# Designing a minibinder against the YcgL domain-containing protein ACIAD2309

The target is the YcgL domain-containing protein ACIAD2309.

Target sequence: MHCDIYRSSKKDEMYLYIARPDYPNDDVEGQDPLENVPEGIRTVFGKPTFVMHLELSQSRKLARVNVLHVLDSLQTKGFFIQMPPEGFINPSDEPEGLRGA

Starting binder sequence: GRINATEFNLDFDQAVGALTDPRASPARAARLKRRFLRRFGRNAAARVLLRAALDGDRRAIRRYLRRLLRRLSRSDARKVADAIRILYGVTVS

Folding the sequences together gives this model.
Amino acid sequence: MHCDIYRSSKKDEMYLYIARPDYPNDDVEGQDPLENVPEGIRTVFGKPTFVMHLELSQSRKLARVNVLHVLDSLQTKGFFIQMPPEGFINPSDEPEGLRGA
Amino acid sequence: GRINATEFNLDFDQAVGALTDPRASPARAARLKRRFLRRFGRNAAARVLLRAALDGDRRAIRRYLRRLLRRLSRSDARKVADAIRILYGVTVS
Repeated sequence: MHCDIYRSSKKDEMYLYIARPDYPNDDVEGQDPLENVPEGIRTVFGKPTFVMHLELSQSRKLARVNVLHVLDSLQTKGFFIQMPPEGFINPSDEPEGLRGA
Repeated sequence: GRINATEFNLDFDQAVGALTDPRASPARAARLKRRFLRRFGRNAAARVLLRAALDGDRRAIRRYLRRLLRRLSRSDARKVADAIRILYGVTVS
């Protein structure tokens, strides 16, 4: 399964995987890559920035998500949303683990 | 002379994927590794980052990713850092 991955403008480490079922023949200029993503998710995600193209298979290992769940979501919905890790509030460069944050 | 982050992310992932996939042919894995090294191997941090990823050594991935990112434009660095975070869960600060 081929997909494109986008970064959120609103939340660090939030990513959207968008299915490319006819890759490379489904590369349509000007088409909104998030057109099939529900409005509520699009609002939280904000403006997308392209990160990478990725080919996924059942044998592929991803660090923070189960690839089988990603494949299922891509096959059934056309997208998968990866949320930031639990407990991350600080975007990157500030002291982490602020007391009582 | 600038590293194209999109090409880097694609070639890096393909090389590591083929080198770690028990179903991939050794010849294909070697070809993808050579392509990566030909295009990006003059950067010492990129070479060592490939090795760190093959070893699954997240501490080494973070160390050499940080070195690689210093040599990239801000936008390219962010794109490469995102790819490594997606693939290995490693975040640089």

Every structure described here, and every gain, loss or lack of change in binding, is computed rather than measured.

## 1. Asn9 to Arg

The first mutant changes Asn9 to Arg in binder helix 1, where the asparagine hydrogen bonds to the backbone of target Val51. I'd call this edit a heavy loser for predicted binding. The mutant cannot be placed reliably on the target. A short amide suits the exposed backbone of a strand, and the long, charged arginine probably cannot fit the same space. The starting design remains the parent, the best design so far and the basis of the next mutant.

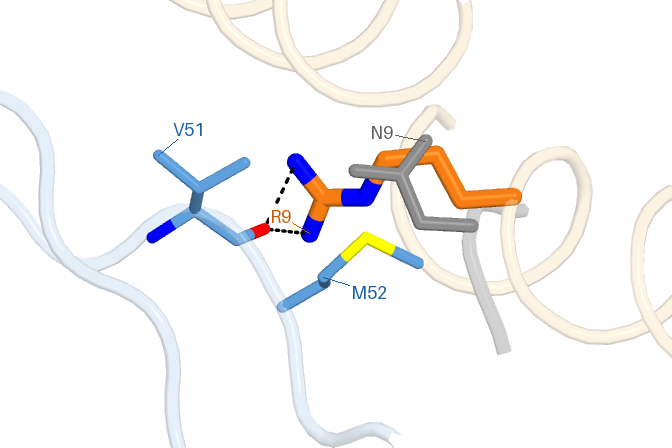
Asn9 to Arg beside target Val51 and Met52, with the old side chain gray, the new one orange and target residues blue. Here and below, any dashes link polar atoms that lie close in one sampled model; the discussion ignores those that don't recur across predictions.

## 2. Asp82 to Leu and Gly89 to Trp

Binder Asp82, in helix 5, forms a salt bridge with target Arg7, hydrogen bonds to target Tyr15 and touches target Val51. Binder Gly89, in a loop, only grazes target Ala63 and Arg64. Following Asp82 to Leu and Gly89 to Trp, the binder is predicted to bind far more weakly. No dependable complex emerges. Losing the carboxylate's polar contacts is a plausible cause, although this mutant cannot separate the two edits.

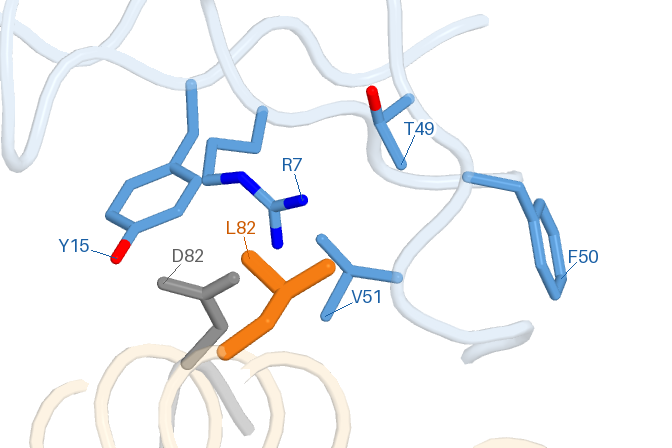
Asp82 to Leu, overlaid on the parent's pose, near target Arg7, Tyr15 and Val51.

## 3. Ser93 to Arg

Ser93 to Arg alters the binder's last residue, which has no lasting contact with the target. The predicted verdict is an equivalent binder. Arginine finds no steady partner either, so its charge seems to matter little here, and the parent is retained.

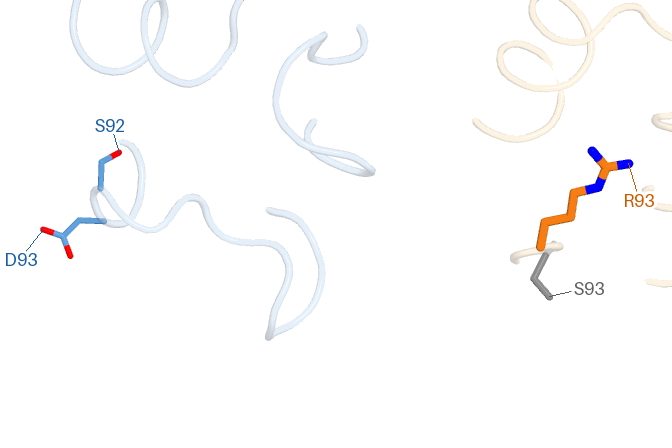
Binder Ser93 to Arg, shown with the target's Ser92 and Asp93.

## 4. Asp13 to Glu and Leu87 to His

Binder Asp13, in helix 1, and Leu87, in helix 5, both rest against target Met52, and the aspartate forms a salt bridge with target Arg60. Changing Asp13 to Glu and Leu87 to His is predicted to be detrimental to binding relative to the parent.

Glu13 keeps those contacts and also reaches target Leu54. His87 leaves the methionine, touching target Leu54 and hydrogen bonding to target Arg60. The contacts alone do not explain the decline, and either edit could be responsible.

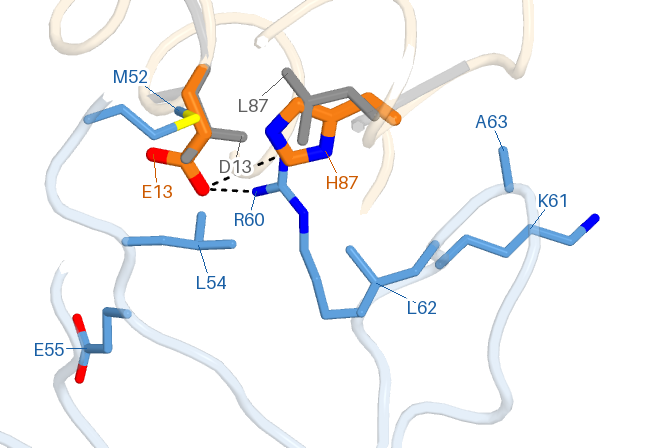
Leu87 to His and Asp13 to Glu near target Met52, Leu54 and Arg60.

## 5. Glu7 to Pro and Leu87 to Gln

This mutant combines Glu7 to Pro, at a helix 1 position with no steady target partner, and Leu87 to Gln, where the leucine touches target Met52. I'd call the pair a loser for predicted binding.

Gln87 trades the methionine contact for a hydrogen bond to target Arg60, Pro7 stays clear of the target, and binder Lys79 loses touch with target Val51. Proline lacks a backbone amide hydrogen and may disturb the helix, but its effect is not isolated.

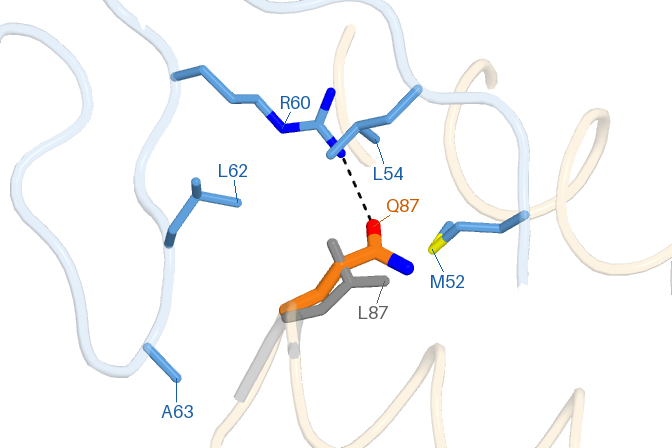
Leu87 to Gln near target Met52, Leu54 and Arg60.

## 6. Thr6 to Trp

Thr6, in binder helix 1, lies against target Phe50. Following Thr6 to Trp, the binder is expected to bind more weakly. The tryptophan still meets the phenylalanine, but binder Lys79 no longer touches target Val51. Aromatic rings often pair well, yet here the added bulk may nudge the binder out of position.

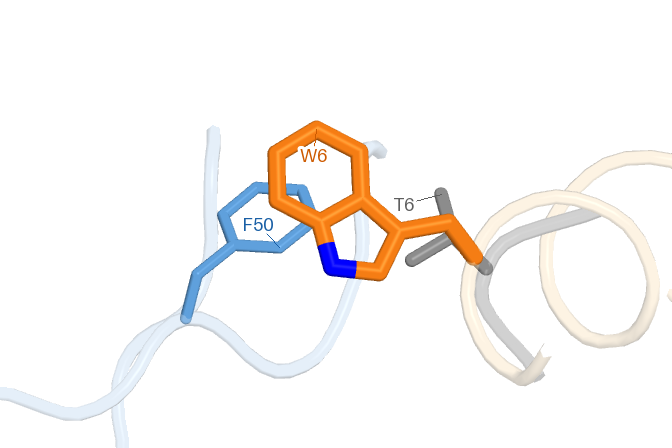
Thr6 to Trp beside target Phe50.

## 7. Ile86 to Leu

Ile86 to Leu reshapes a helix 5 side chain that sits against target Ile5 and Tyr15. The computed verdict is a binder on a par with the parent. Leucine preserves both contacts, and its backbone hydrogen bonds to that of target Ala63. This hydrophobic patch apparently accepts either isomer. The parent keeps isoleucine.

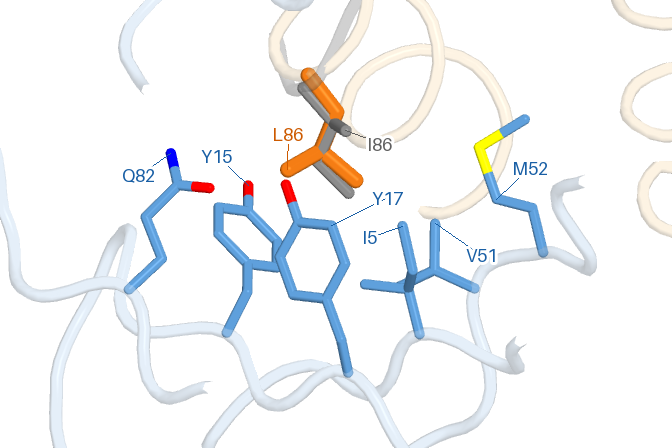
Ile86 to Leu among target Ile5, Tyr15, Tyr17 and Met52.

## 8. Tyr88 to Trp

Tyr88, in binder helix 5, makes only glancing contact with target Ala63. Relative to the parent, Tyr88 to Trp is predicted to be neutral for binding. The larger ring is just as peripheral, so it probably buries little extra target surface. The edit is not carried forward.

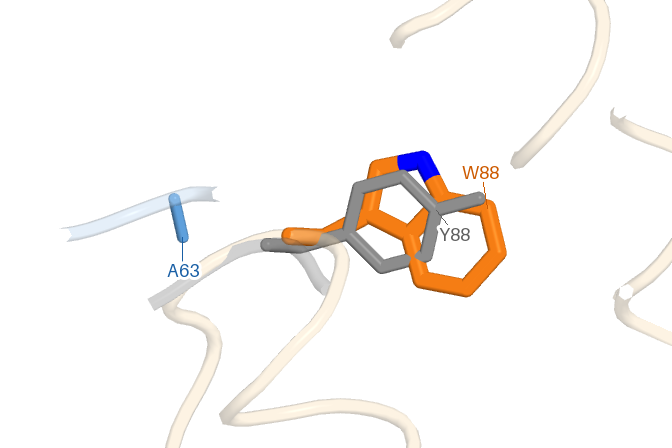
Tyr88 to Trp near target Ala63.

## 9. Arg78 to Trp and Lys79 to Asp

Arg78 to Trp and Lys79 to Asp change neighbors in helix 5. The arginine lies against target Arg7 despite their like charges, and the lysine touches target Val51. I'd call this combination a loser by a wide margin in predicted binding.

Trp78 still contacts target Arg7, and Asp79 forms a salt bridge with it while giving up the valine. The charges look better matched, so the contacts offer no clear reason for so large a loss.

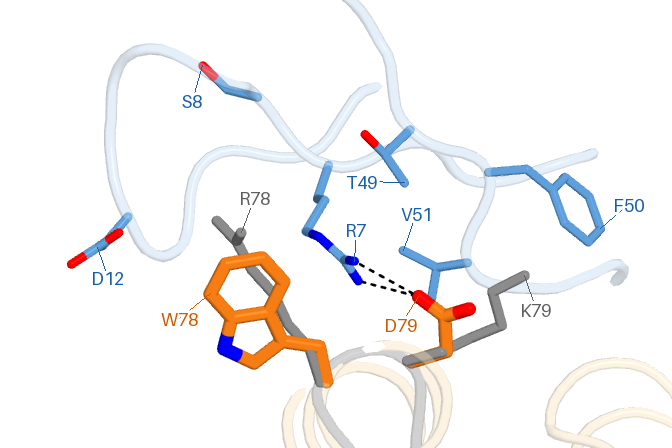
Lys79 to Asp and Arg78 to Trp near target Arg7, Phe50 and Val51.

## 10. Asn9 to Trp

The parent's Asn9 hydrogen bonds to the backbone of target Val51. Following Asn9 to Trp, modelled binding is much weaker, and the binder has no well-defined position on the target. As with arginine, a large side chain replaces the hydrogen-bonding amide, which suggests that there is little room between helix 1 and this strand.

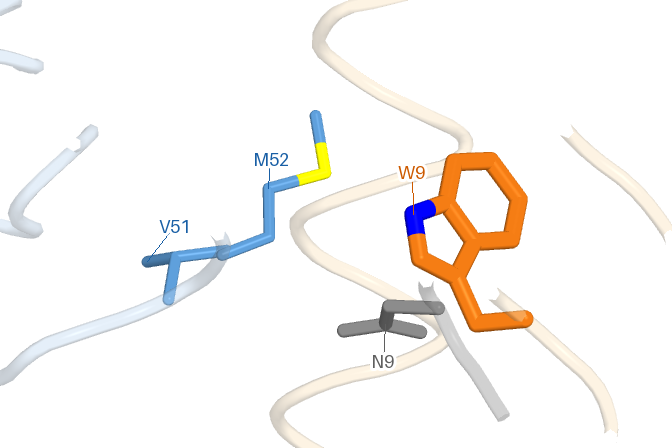
Asn9 to Trp beside target Val51 and Met52.

## 11. Asp82 to Leu

Asp82 to Leu now appears alone, removing the carboxylate that pairs with target Arg7 and hydrogen bonds to target Tyr15. The predicted verdict is a severely impaired binder.

Leucine touches target Arg7, Tyr15 and Val51 but can make neither polar bond. Binder Arg78 and Lys79 lose their contacts, and a new salt bridge from binder Arg28 to target Glu55 does not compensate. The site evidently needs more than a side chain of similar shape, and this edit could by itself account for the loss in mutant 2.

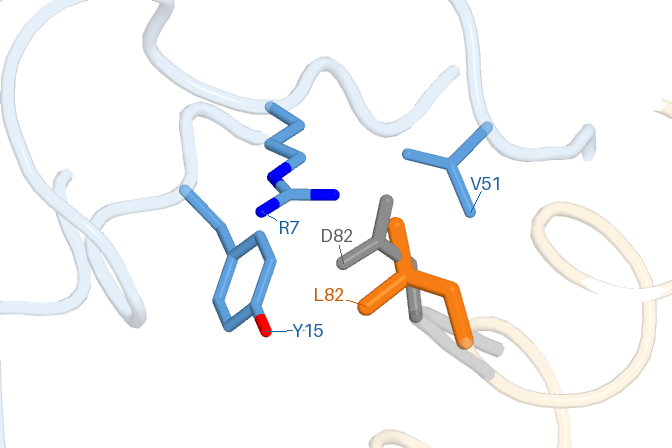
Asp82 to Leu against target Arg7, Tyr15 and Val51.

## 12. Asp13 to Asn

Asp13 to Asn neutralizes the helix 1 residue that touches target Met52 and forms a salt bridge with target Arg60. The edit is predicted to be beneficial for binding relative to the parent.

Asn13 keeps the methionine contact, adds target Leu54 and holds target Arg60 through a hydrogen bond. An amide costs less to remove from water than a carboxylate, which may suit a position beside hydrophobic residues. This mutant becomes the parent.

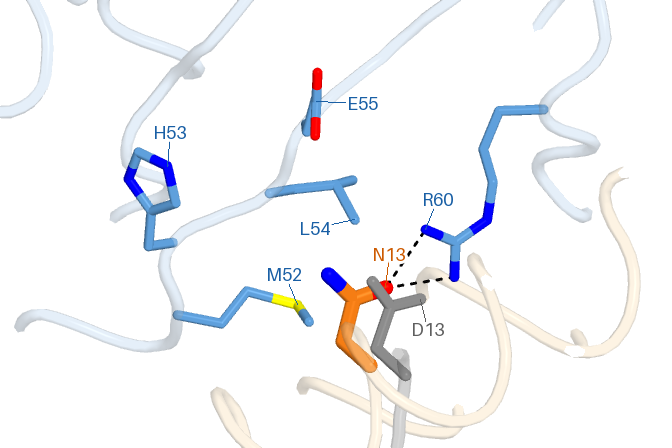
Asp13 to Asn near target Met52, Leu54 and Arg60.

## 13. Arg85 to Tyr

In the new parent, Arg85 of helix 5 leans on target Tyr15 and forms a salt bridge with target Glu13. I'd call Arg85 to Tyr a winner for predicted binding.

Tyr85 lies against target Glu13, Tyr15 and Arg64 and hydrogen bonds to both the glutamate and the arginine. Its hydroxyl can both donate and accept, so it probably suits this mixed-charge site better than arginine, which sits close to the like charge of target Arg64 in the starting design. Tyr85 is carried forward.

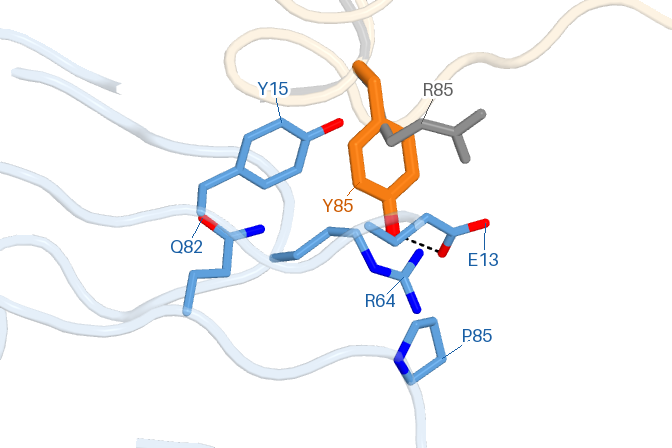
Arg85 to Tyr among target Glu13, Tyr15 and Arg64.

## 14. Asn9 to Leu and Leu87 to Gln

Binder Asn9 still hydrogen bonds to the backbone of target Val51, and binder Leu87 touches target Met52. Following Asn9 to Leu and Leu87 to Gln, the binder is predicted to bind more strongly.

Both new side chains contact target Met52, and Gln87 also hydrogen bonds to target Arg60. Helix 1 appears to shift: binder Thr6 leaves target Phe50, and binder Asp21, in a nearby loop, meets target Ser59. Binder Asn13 moves from target Met52 toward Leu54, and its hydrogen bond with target Arg60 now involves the backbone.

Leucine, smaller than arginine or tryptophan, may repay the lost hydrogen bond with hydrophobic contact. Gln87 also occurs in the unfavorable mutant 5, so neither edit can take the credit alone. Both pass into the parent.

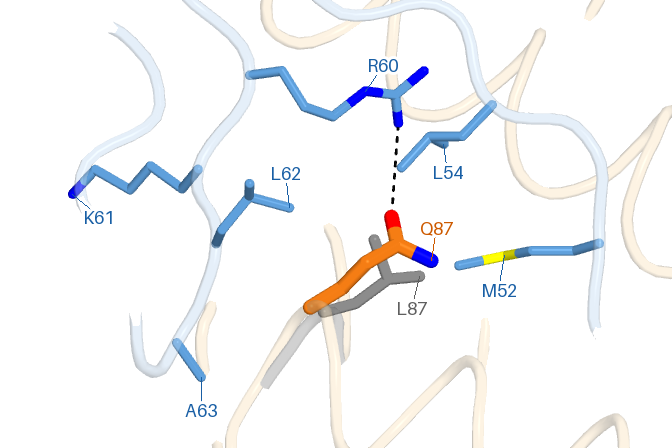
Leu87 to Gln beside target Met52, Leu54 and Arg60.

## 15. Gly17 to Asp and Ile86 to Lys

Gly17 to Asp alters a helix 1 residue that just brushes target Arg60. Ile86 to Lys replaces one that nestles against target Ile5, Tyr15 and Met52 and shares a backbone hydrogen bond with target Ala63. The computed verdict is a greatly impaired binder.

The mutant has no trustworthy placement on the target. Burying a lysine's charge in a hydrophobic patch is a likely cost, although Asp17 may contribute.

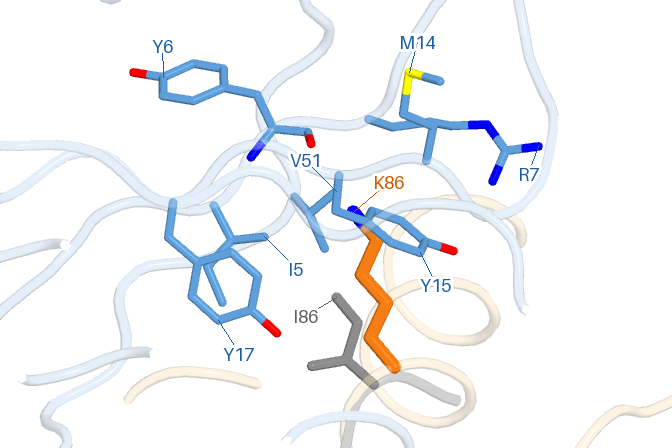
Ile86 to Lys, overlaid on the parent's pose, near target Ile5, Tyr15 and Tyr17.

## 16. Pro22 to Leu

Pro22, in a binder loop, skims target Ser59. Pro22 to Leu is expected to be neutral for binding relative to the parent. Leucine makes no persistent contact, which suggests that the proline's light touch contributes little. The parent is unchanged.

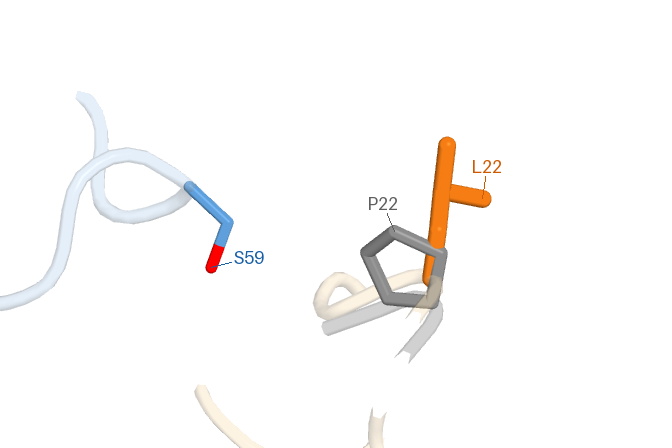
Pro22 to Leu near target Ser59.

## 17. Ile86 to Trp

Ile86 to Trp enlarges the binder side chain that meets target Ile5, Tyr15 and Met52. I'd call it a major loser for predicted binding. No convincing bound arrangement is found. Since leucine is tolerated in an earlier parent, the likely problem is size, with the indole ring too large for the available space.

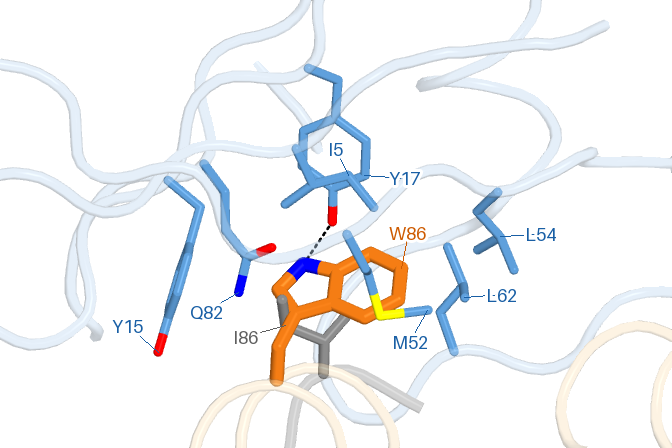
Ile86 to Trp among target Ile5, Tyr15, Tyr17 and Met52.

## 18. Lys79 to Met

In the current parent, Lys79 of helix 5 only just reaches target Phe50 and Val51. Following Lys79 to Met, the binder is predicted to bind about as strongly as before. Methionine settles against target Val51, but binder Leu9 loses target Met52, and binder Asp82 fits less closely against target Arg7. These changes may cancel, and the edit is not kept.

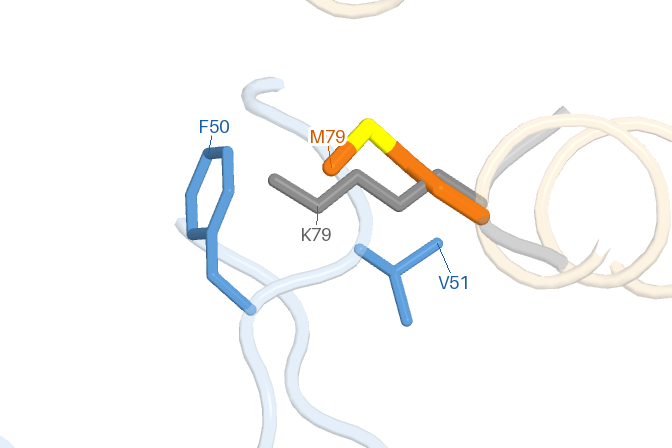
Lys79 to Met beside target Phe50 and Val51.

## The best design

Mutant 14 is the best of the series and is predicted to bind far better than the starting design. It carries Asn9 to Leu, Asp13 to Asn, Arg85 to Tyr and Leu87 to Gln.

Final binder sequence: GRINATEFLLDFNQAVGALTDPRASPARAARLKRRFLRRFGRNAAARVLLRAALDGDRRAIRRYLRRLLRRLSRSDARKVADAIYIQYGVTVS

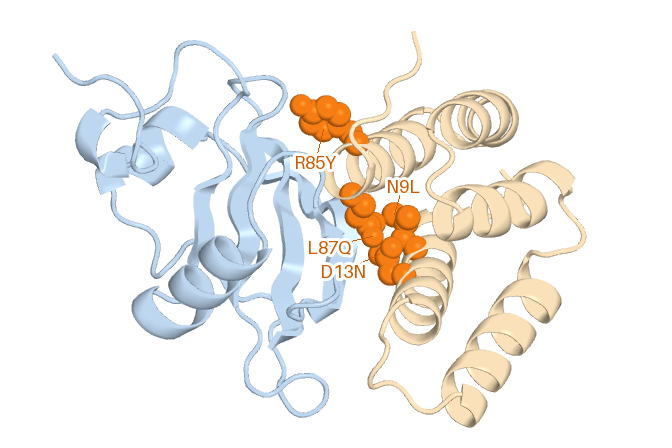
The final complex, with the target pale blue, the binder pale orange and the side chains that differ from the start as orange spheres.

## What this target wants from a binder

The predictions favor an interface carried by binder helices 1 and 5. On helix 5, they favor aspartate at position 82 for target Arg7 and Tyr15, and tyrosine at 85 to bridge target Glu13 and Arg64. Position 86 calls for a medium aliphatic side chain, isoleucine or leucine, against target Ile5 and Tyr15.

Around target Met52, the favored arrangement gathers binder Leu9, Ala83, Ile86 and Gln87, with Leu9 and Gln87 supported only as a pair. Nearby, binder Leu10 rests on target His53. For target Leu54 and Arg60, the predictions prefer neutral asparagine to aspartate at binder position 13, even at the cost of a salt bridge.

They disfavor tryptophan at binder positions 6, 9 and 86, arginine at 9 and leucine at 82. Lysine at 86, proline at 7, Glu13 with His87, and Trp78 with Asp79 are also suspect, although that evidence comes only from double mutants. The substitutions tried at the peripheral binder positions 22, 88 and 93 leave predicted binding about the same.